The starting design was an 86-residue minibinder with four helices, modelled against a flavodoxin from Alphaproteobacteria. Nothing was measured in a laboratory: all structures and effects were computed predictions.

Target sequence: MTKVLVVYYSRTGHTRQIAEAIASACGGDLEAILEPRSRMGVFGFIRSVIESLWESVAEIAPSKKSPGDYDLVILGTPVWAGNMSSPMRAYIRRYRERLPRVAFFCSLIGANPDKALPKMAAACGKDAAATLEVRESELQAGAHTAKISDFLKSIEL

Starting design: DDDDEDILDSAEELAEELDLSPRIARAYMEFIIELVKKLEDNEDPEERKRIFNEILDEFEEVEKNNSSEEALDEIERRFEELLENQ

In silico complex, binder last:
């Protein structure tokens, strides 16, 4: 059986909800990327957007699970300003040399993910086996379940 | 360029998350566009980030009074002073 780790960053819980659904559907483990400081409030949101725009690397807690122990790591992030979140960029930079095969998912409201996913692949130094995009409206409608099923099937899970 | 559009696209998310009127959320993001443009003259990414965070800390202090329109007016005034001093 493929050993899968789902690694995600979530500011308000939307990306976490998607990550949990993926892990449940494939029997994978979960790793939340944690930060020492909160990003809540108007200016926490604004900092998040601008750090994504500037491709900043956030300060993150050490991972509790080693990505090198897995056959596949699925990386999940909100998309802001056409880019991954700065905590996800920090995770990829720190653990790049230990990443096995990867797949990506993202959460968004109005942003276009077309710029973000190639930038994640570039940061990993490898192409994703599959990608998944879930809009907040799809999550609220429950449409994400079918999209997750298709995503996992495309990578034979 | 594409950066302005990317920043403005976030106004909808800001308005929904913080229960702000669309007008106020857009006004915040428009100020951020002007600040980012000013700071992009500085080619050192770490100094740019440091200055950005210092300015946002100041705006956060203004926002603590929690009248969105009053905070926005004061941020506008202070932002004009910051632009003139750069």
């Amino acid at each position: 059986m493929t050993k899968v780790l789902v690694v995600y960053y979530s500011r308000t819980g939307h990306t976490r909800q998607i990550a949990e659904a993926i892990a449940s559907a494939c029997g994978g483990d979960l790793e939340a990327i944690l930060e020492p400081r909160s990003r809540m409030g108007v200016f926490g949101f604004i900092r998040s957007v601008i750090e994504s725009l500037w491709e900043s690397v956030a300060e993150i807690a050490p991972s509790k699970k080693s990505p090198g122990d897995y056959d596949l790591v699925i990386l999940g992030t909100p998309v802001w300003a056409g880019n991954m979140s700065s905590p996800m960029r920090a995770y990829i930079r720190r653990y790049r040399e230990r990443l096995p095969r990867v797949a990506f998912f993202c959460s968004l409201i109005g942003a276009n993910p077309d710029k973000a996913l190639p930038k994640m692949a570039a940061a990993c130094g490898k192409d994703a086996a599959a990608t998944l995009e879930v809009r907040e409206s799809e999550l609220q409608a429950g449409a994400h379940t079918a999209k997750i099923s298709d995503f996992l099937k495309s990578i034979e899970l | 360029d594409d950066d302005d559009e990317d920043i403005l696209d976030s106004a909808e998310e800001l308005a929904e998350e913080l229960d702000l009127s669309p007008r106020i959320a857009r006004a915040y993001m428009e100020f951020i566009i002007e600040l980012v443009k000013k700071l992009e003259d500085n080619e050192d990414p770490e100094e740019r980030k440091r200055i950005f965070n210092e300015i946002l800390d100041e705006f956060e202090e203004v926002e603590k009074n929690n009248s969105s329109e009053e905070a926005l007016d004061e941020i506008e005034r202070r932002f004009e002073e910051l632009l003139e001093n750069q």

The binder sat against a hydrophobic target helix bearing Val42, Phe43, Phe45, Ile46, Val49, Ile50, Leu53 and Trp54. Binder helix 1 covered the Phe45 side and reached target Arg11, Trp80 and Ile109 in nearby loops. Helices 2 and 3 covered the stretch from target Phe43 to Trp54, and helix 4 touched Phe43.

## Mutant 1: E60P

Binder Glu60, in helix 3, lay against target Phe43 and formed a salt bridge with Arg47. The predicted effect of E60P was negative. Proline made no lasting target contact, and probably cost both the charge pairing and some helix stability.

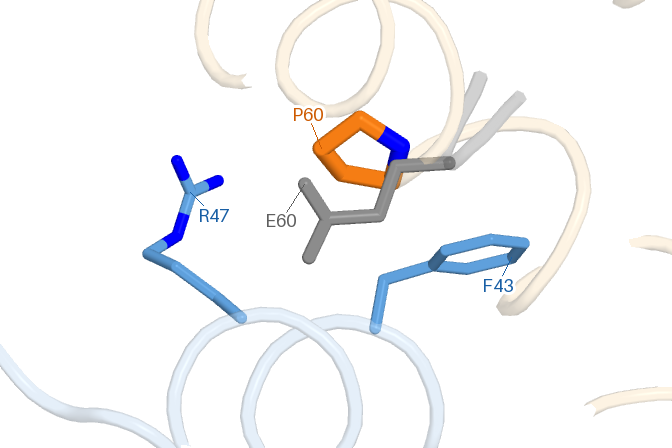
E60P beside target Phe43 and Arg47, with the old side chain gray, the new one orange and target residues blue. Throughout, dashed lines are the polar contacts of just the one model drawn; the description keeps to bonds found in a majority of the models.

## Mutant 2: L14V and E17D

These mutations shortened two helix 1 residues: Leu14, which touched target Val42 and Phe45, and Glu17, which paired with target Arg11. The mutant was predicted to bind worse. Asp17 kept the salt bridge, whereas Val14 no longer reached Val42. Lost hydrophobic packing was a plausible cause, although neither mutation was tested alone.

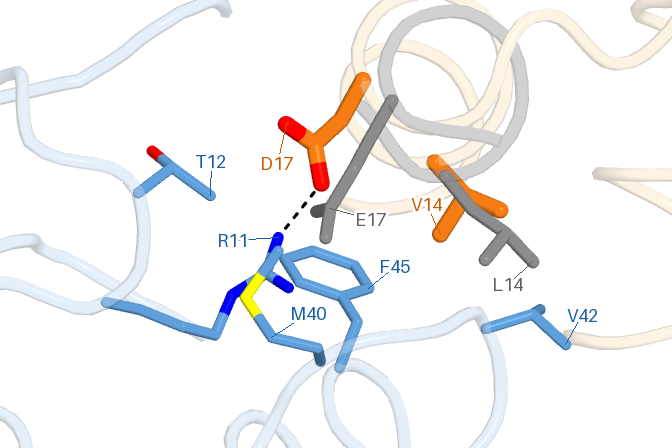
L14V and E17D with target Arg11, Thr12, Val42 and Phe45.

## Mutant 3: K49H

Binder Lys49, in helix 3, only grazed target Glu51, Trp54, Ser56 and Val57. K49H left predicted binding about the same. Histidine rested on Trp54 and hydrogen-bonded to Ser56, but these peripheral contacts apparently added little, and the mutation was not kept.

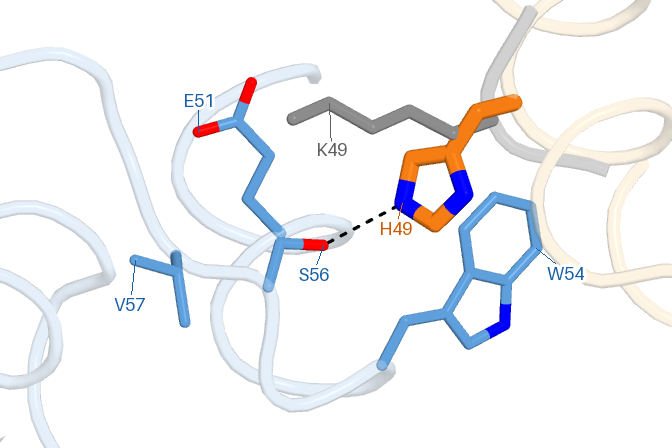
K49H with target Glu51, Trp54, Ser56 and Val57.

## Mutant 4: E13Q and L56I

Binder Glu13, in helix 1, touched target Phe45 and Ile109 and hydrogen-bonded to Trp80. Binder Leu56, in helix 3, contacted target Phe43, Ile46 and Arg47. The predicted effect of mutating both was neutral, and neither mutation was kept. Gln13 lost the hydrogen bond and Ile56 lost Ile46, but their remaining packing apparently sufficed.

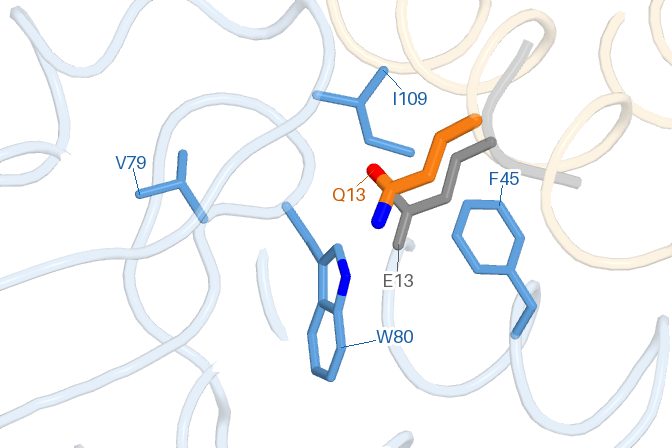
E13Q with target Phe45, Val79, Trp80 and Ile109.

## Mutant 5: S10P

Binder Ser10 faced target Phe45 and Val49 from the middle of helix 1. S10P was predicted to diminish binding. Proline kept both contacts, and salt bridges to target Arg37 appeared elsewhere, but binder Asp3 left target Leu53 and the hydrogen bond to target Trp80 disappeared. Proline lacks a backbone amide hydrogen and may have distorted the helix.

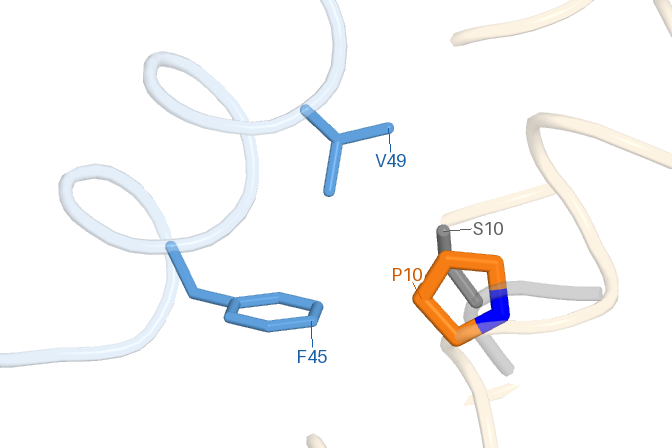
S10P with target Phe45 and Val49.

## Mutant 6: S10F

S10F placed an aromatic ring where the same serine met target Phe45 and Val49. This mutant was predicted to bind worse than the starting design. Phe10 touched both and also target Trp80, but binder Asp6 lost its salt bridge to target Lys115, and the Trp80 hydrogen bond again disappeared. The bulky ring may have disturbed the seating of helix 1.

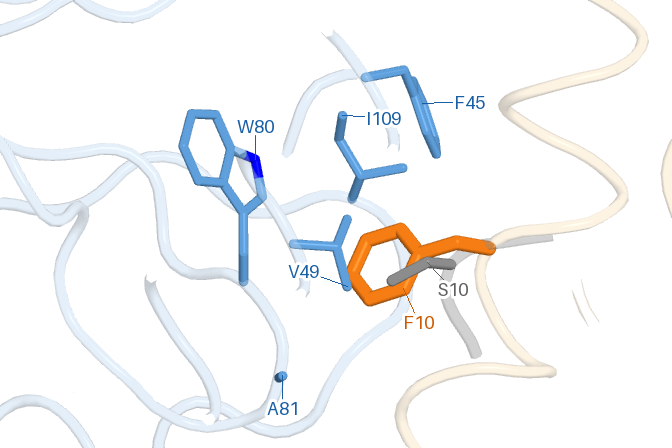
S10F with target Phe45, Val49, Trp80, Ala81 and Ile109.

## Mutant 7: L18E

Binder Leu18, near the end of helix 1, lay against target Gly41 and Val42. L18E was predicted to boost binding, giving a new best design so far. Glu18 kept both contacts and added a salt bridge to target Arg11, while binder Glu17 gained a hydrogen bond to target Thr12. Glutamate probably suited the site because its methylene groups preserved packing while its carboxylate reached the arginine.

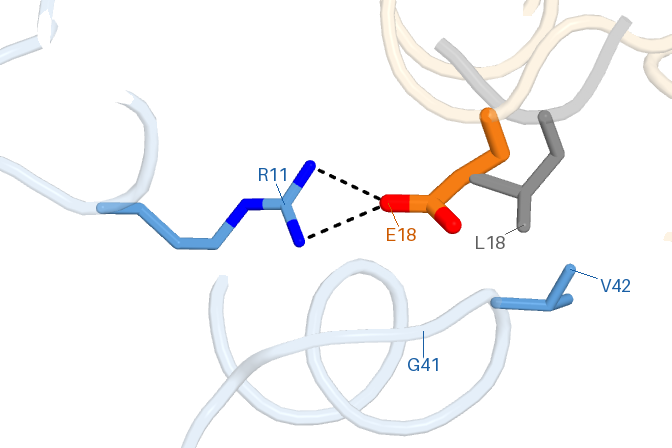
L18E with target Arg11, Gly41 and Val42.

## Mutant 8: E13Q

E13Q was made alone on the L18E design, where binder Glu13 still contacted target Phe45, Ile109 and Trp80. Predicted binding was essentially unchanged, and glutamate was retained. Gln13 kept the packing but lost the Trp80 hydrogen bond, again suggesting that this bond contributed little.

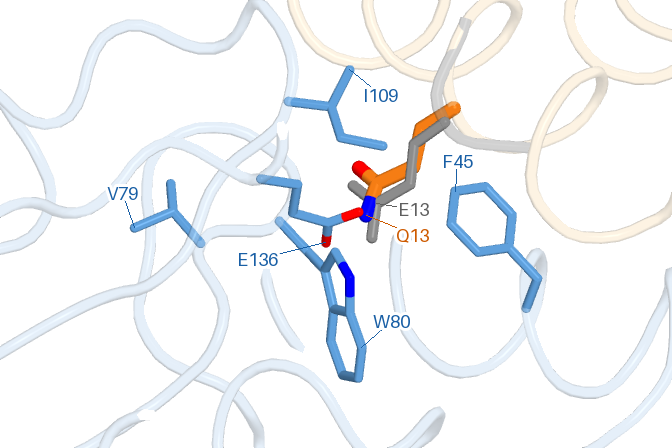
E13Q with target Phe45, Trp80, Ile109 and Glu136.

## Mutant 9: F52L and F59M

Two aromatic residues in binder helix 3 were replaced: Phe52, which touched target Arg47, Ile50 and Trp54, and Phe59, which touched target Phe43. The predicted effect was neutral, and the pair was dropped. Leu52 still reached Ile50 and Trp54, and Met59 stayed on Phe43, so other hydrophobic side chains could apparently stand in for the rings.

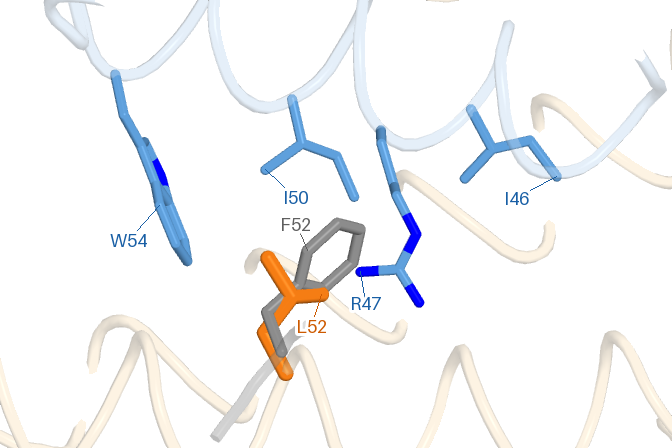
F52L with target Ile46, Arg47, Ile50 and Trp54.

## Mutant 10: E16R

Binder Glu16, in helix 1, sat near the like charge of target Glu136. E16R made no clear difference to predicted binding and was not kept. Arg16 formed a salt bridge with Glu136 and touched target Ile109. These favorable-looking contacts did not explain the neutral result.

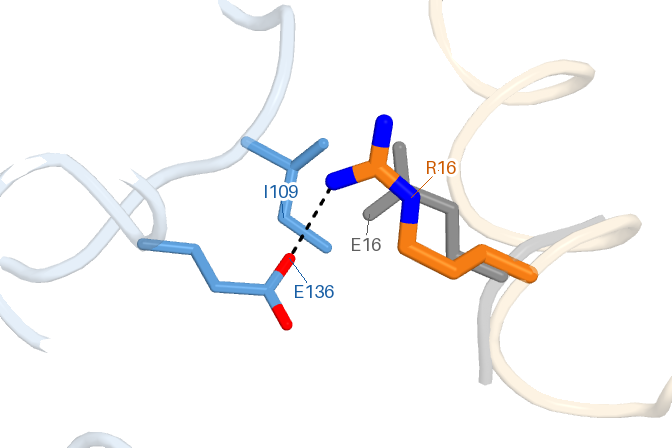
E16R with target Ile109 and Glu136.

## Mutant 11: E16R, L56I and F59G

Before these mutations, binder Glu16 lay near target Glu136, binder Leu56 touched target Phe43 and Arg47, and binder Phe59 also touched Phe43. The combined predicted effect was positive, and all three joined L18E in the best design so far. Arg16 paired with Glu136, Ile56 kept both contacts, and Gly59 scarcely reached Phe43. Elsewhere, binder Glu17 lost its salt bridge to target Arg11 and met Ile109. Removing the ring may have let the binder settle differently, but F59G was never tested alone, and the gain may have required the combination.

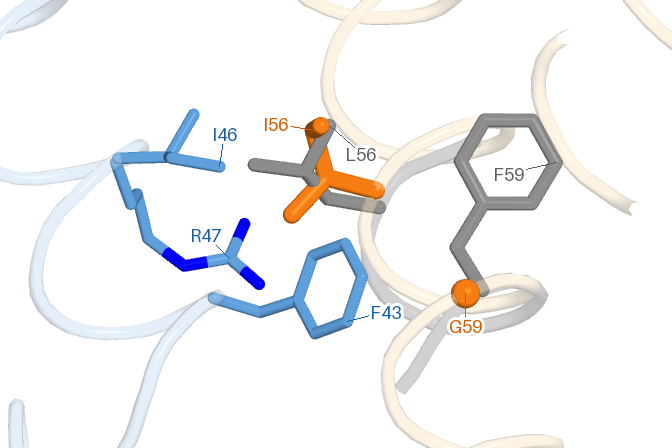
L56I and F59G with target Phe43, Ile46 and Arg47.

## Mutant 12: D3V, I7M and E18Q

In binder helix 1, Asp3 and Ile7 both touched target Leu53, while Glu18 contacted target Arg11, Gly41 and Val42. The triple mutant was predicted to bind far worse. Val3 had no stable contact, Met7 moved to target Val49, and Gln18 kept its packing without the salt bridge. Losing that charge pair plausibly contributed, although binder Glu17 regained Arg11 and the three effects could not be separated.

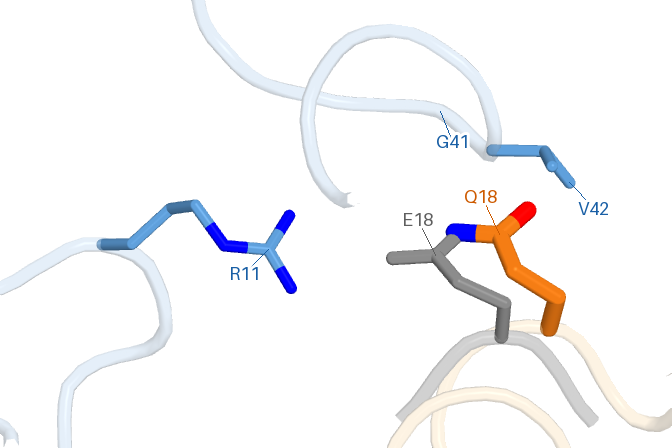
E18Q with target Arg11, Gly41 and Val42.

## Mutant 13: L14V, E17L and N53K

Binder Leu14 touched target Val42 and Phe45, and binder Glu17 hydrogen-bonded to target Thr12 and touched Ile109. Binder Asn53, in helix 3, only brushed target Arg47. Together, the mutations were predicted to diminish binding sharply. Val14 again lost Val42, Leu17 met target Thr12 and His14 without a hydrogen bond, and Lys53 found no steady partner. Poorer packing and lost polar bonding along helix 1 were likely contributors.

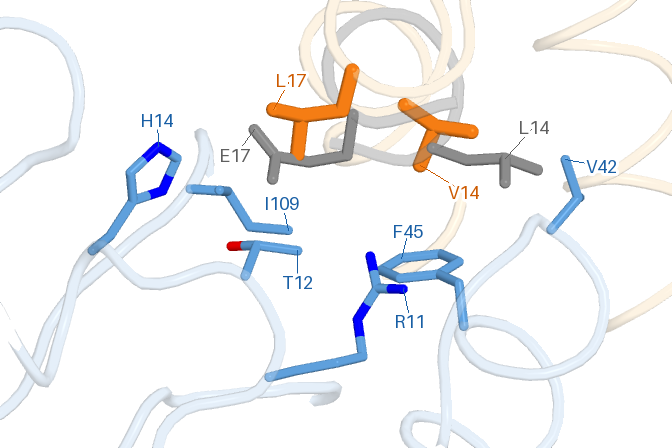
L14V and E17L with target Thr12, His14, Val42, Phe45 and Ile109.

## Mutant 14: D9R and I32V

Binder Asp9, in helix 1, hardly reached target Gly110 and Ala111, while binder Ile32, in helix 2, rested on target Ile46 and Ile50. The mutant was predicted to bind better, and both mutations were carried forward. Arg9 lay along target Ala111 and Asn112, Val32 kept both contacts, and binder Asp3 gained a salt bridge to target Lys115. Arginine's longer reach may have helped, but its effect was not isolated.

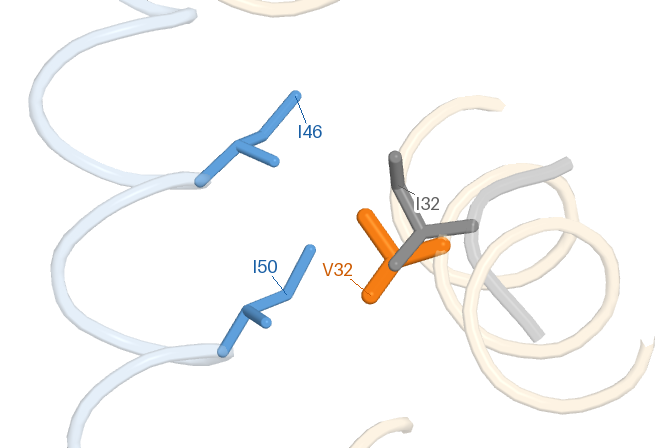
I32V with target Ile46 and Ile50.

## Mutant 15: L20M, F52R and E63R

Binder Leu20, in a loop, grazed target Val42. In binder helix 3, Phe52 covered target Arg47, Ile50, Glu51 and Trp54, while Glu63 touched target Gly41 and hydrogen-bonded to the backbone of Val42 and Phe43. The predicted effect of replacing all three was strongly negative. The binder shifted, and Met20 touched Val42 and Phe43. Arg52 paired with Glu51 but lost Trp54 and approached the positive Arg47, while Arg63 lost the backbone bonds. Charge repulsion and the missing bonds may both have contributed.

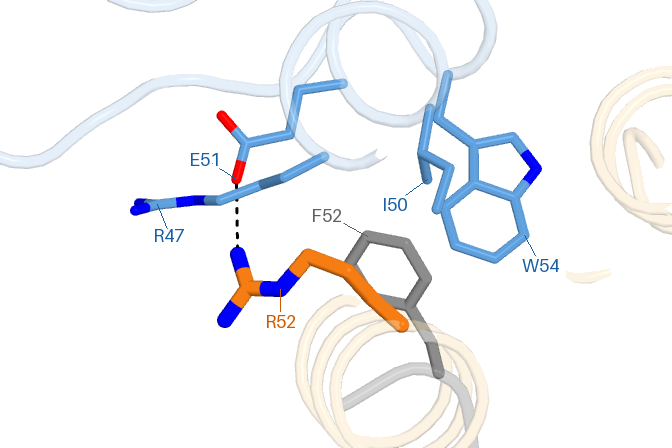
F52R with target Arg47, Ile50, Glu51 and Trp54.

## The final design and the target's preferences

Mutant 14 was the best design overall. It carried D9R, E16R, L18E, I32V, L56I and F59G, and was predicted to bind far better than the starting design, with a confidently modelled interface.

Final design: DDDDEDILRSAEELAREEDLSPRIARAYMEFVIELVKKLEDNEDPEERKRIFNEIIDEGEEVEKNNSSEEALDEIERRFEELLENQ

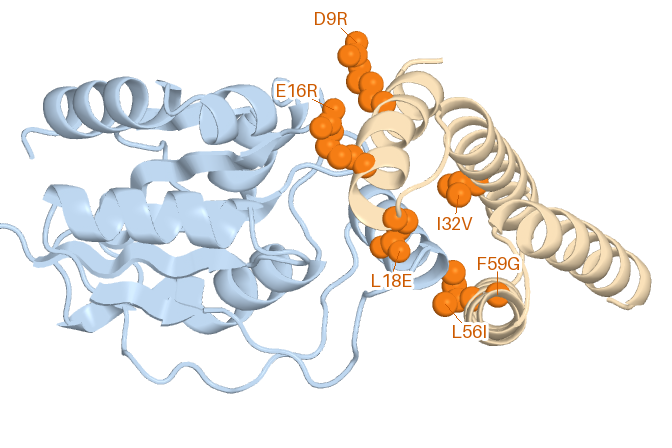
The final complex, with the target pale blue, the binder pale orange and side chains that differ from the start as orange spheres.

The predictions favored hydrophobic cover over the target helix from Val42 to Trp54, supplied by binder Leu14, Tyr28, Met29, Val32, Leu35, Val36, Leu39, Phe52, Ile56 and Ile75. Positions 32, 52 and 56 tolerated other hydrophobic side chains in combined mutants, and position 59 did not need a ring.

Around that core, the clearest preference was for glutamate at binder position 18, facing target Arg11. Combined mutants gave less direct support for glutamate at 17 beside target Thr12, glutamate at 63 against the backbone of target Val42 and Phe43, and arginine at 9 along target Ala111 and Asn112. Arginine at 16 matched target Glu136 but brought no predicted gain alone, and position 13 accepted glutamate or glutamine.

The predictions disfavored proline at binder helix positions 10 and 60, and a bulky ring in place of the small Ser10. Less directly, they argued against shortening Leu14, neutralizing Glu17 or Glu18, and placing arginine at 52 or 63.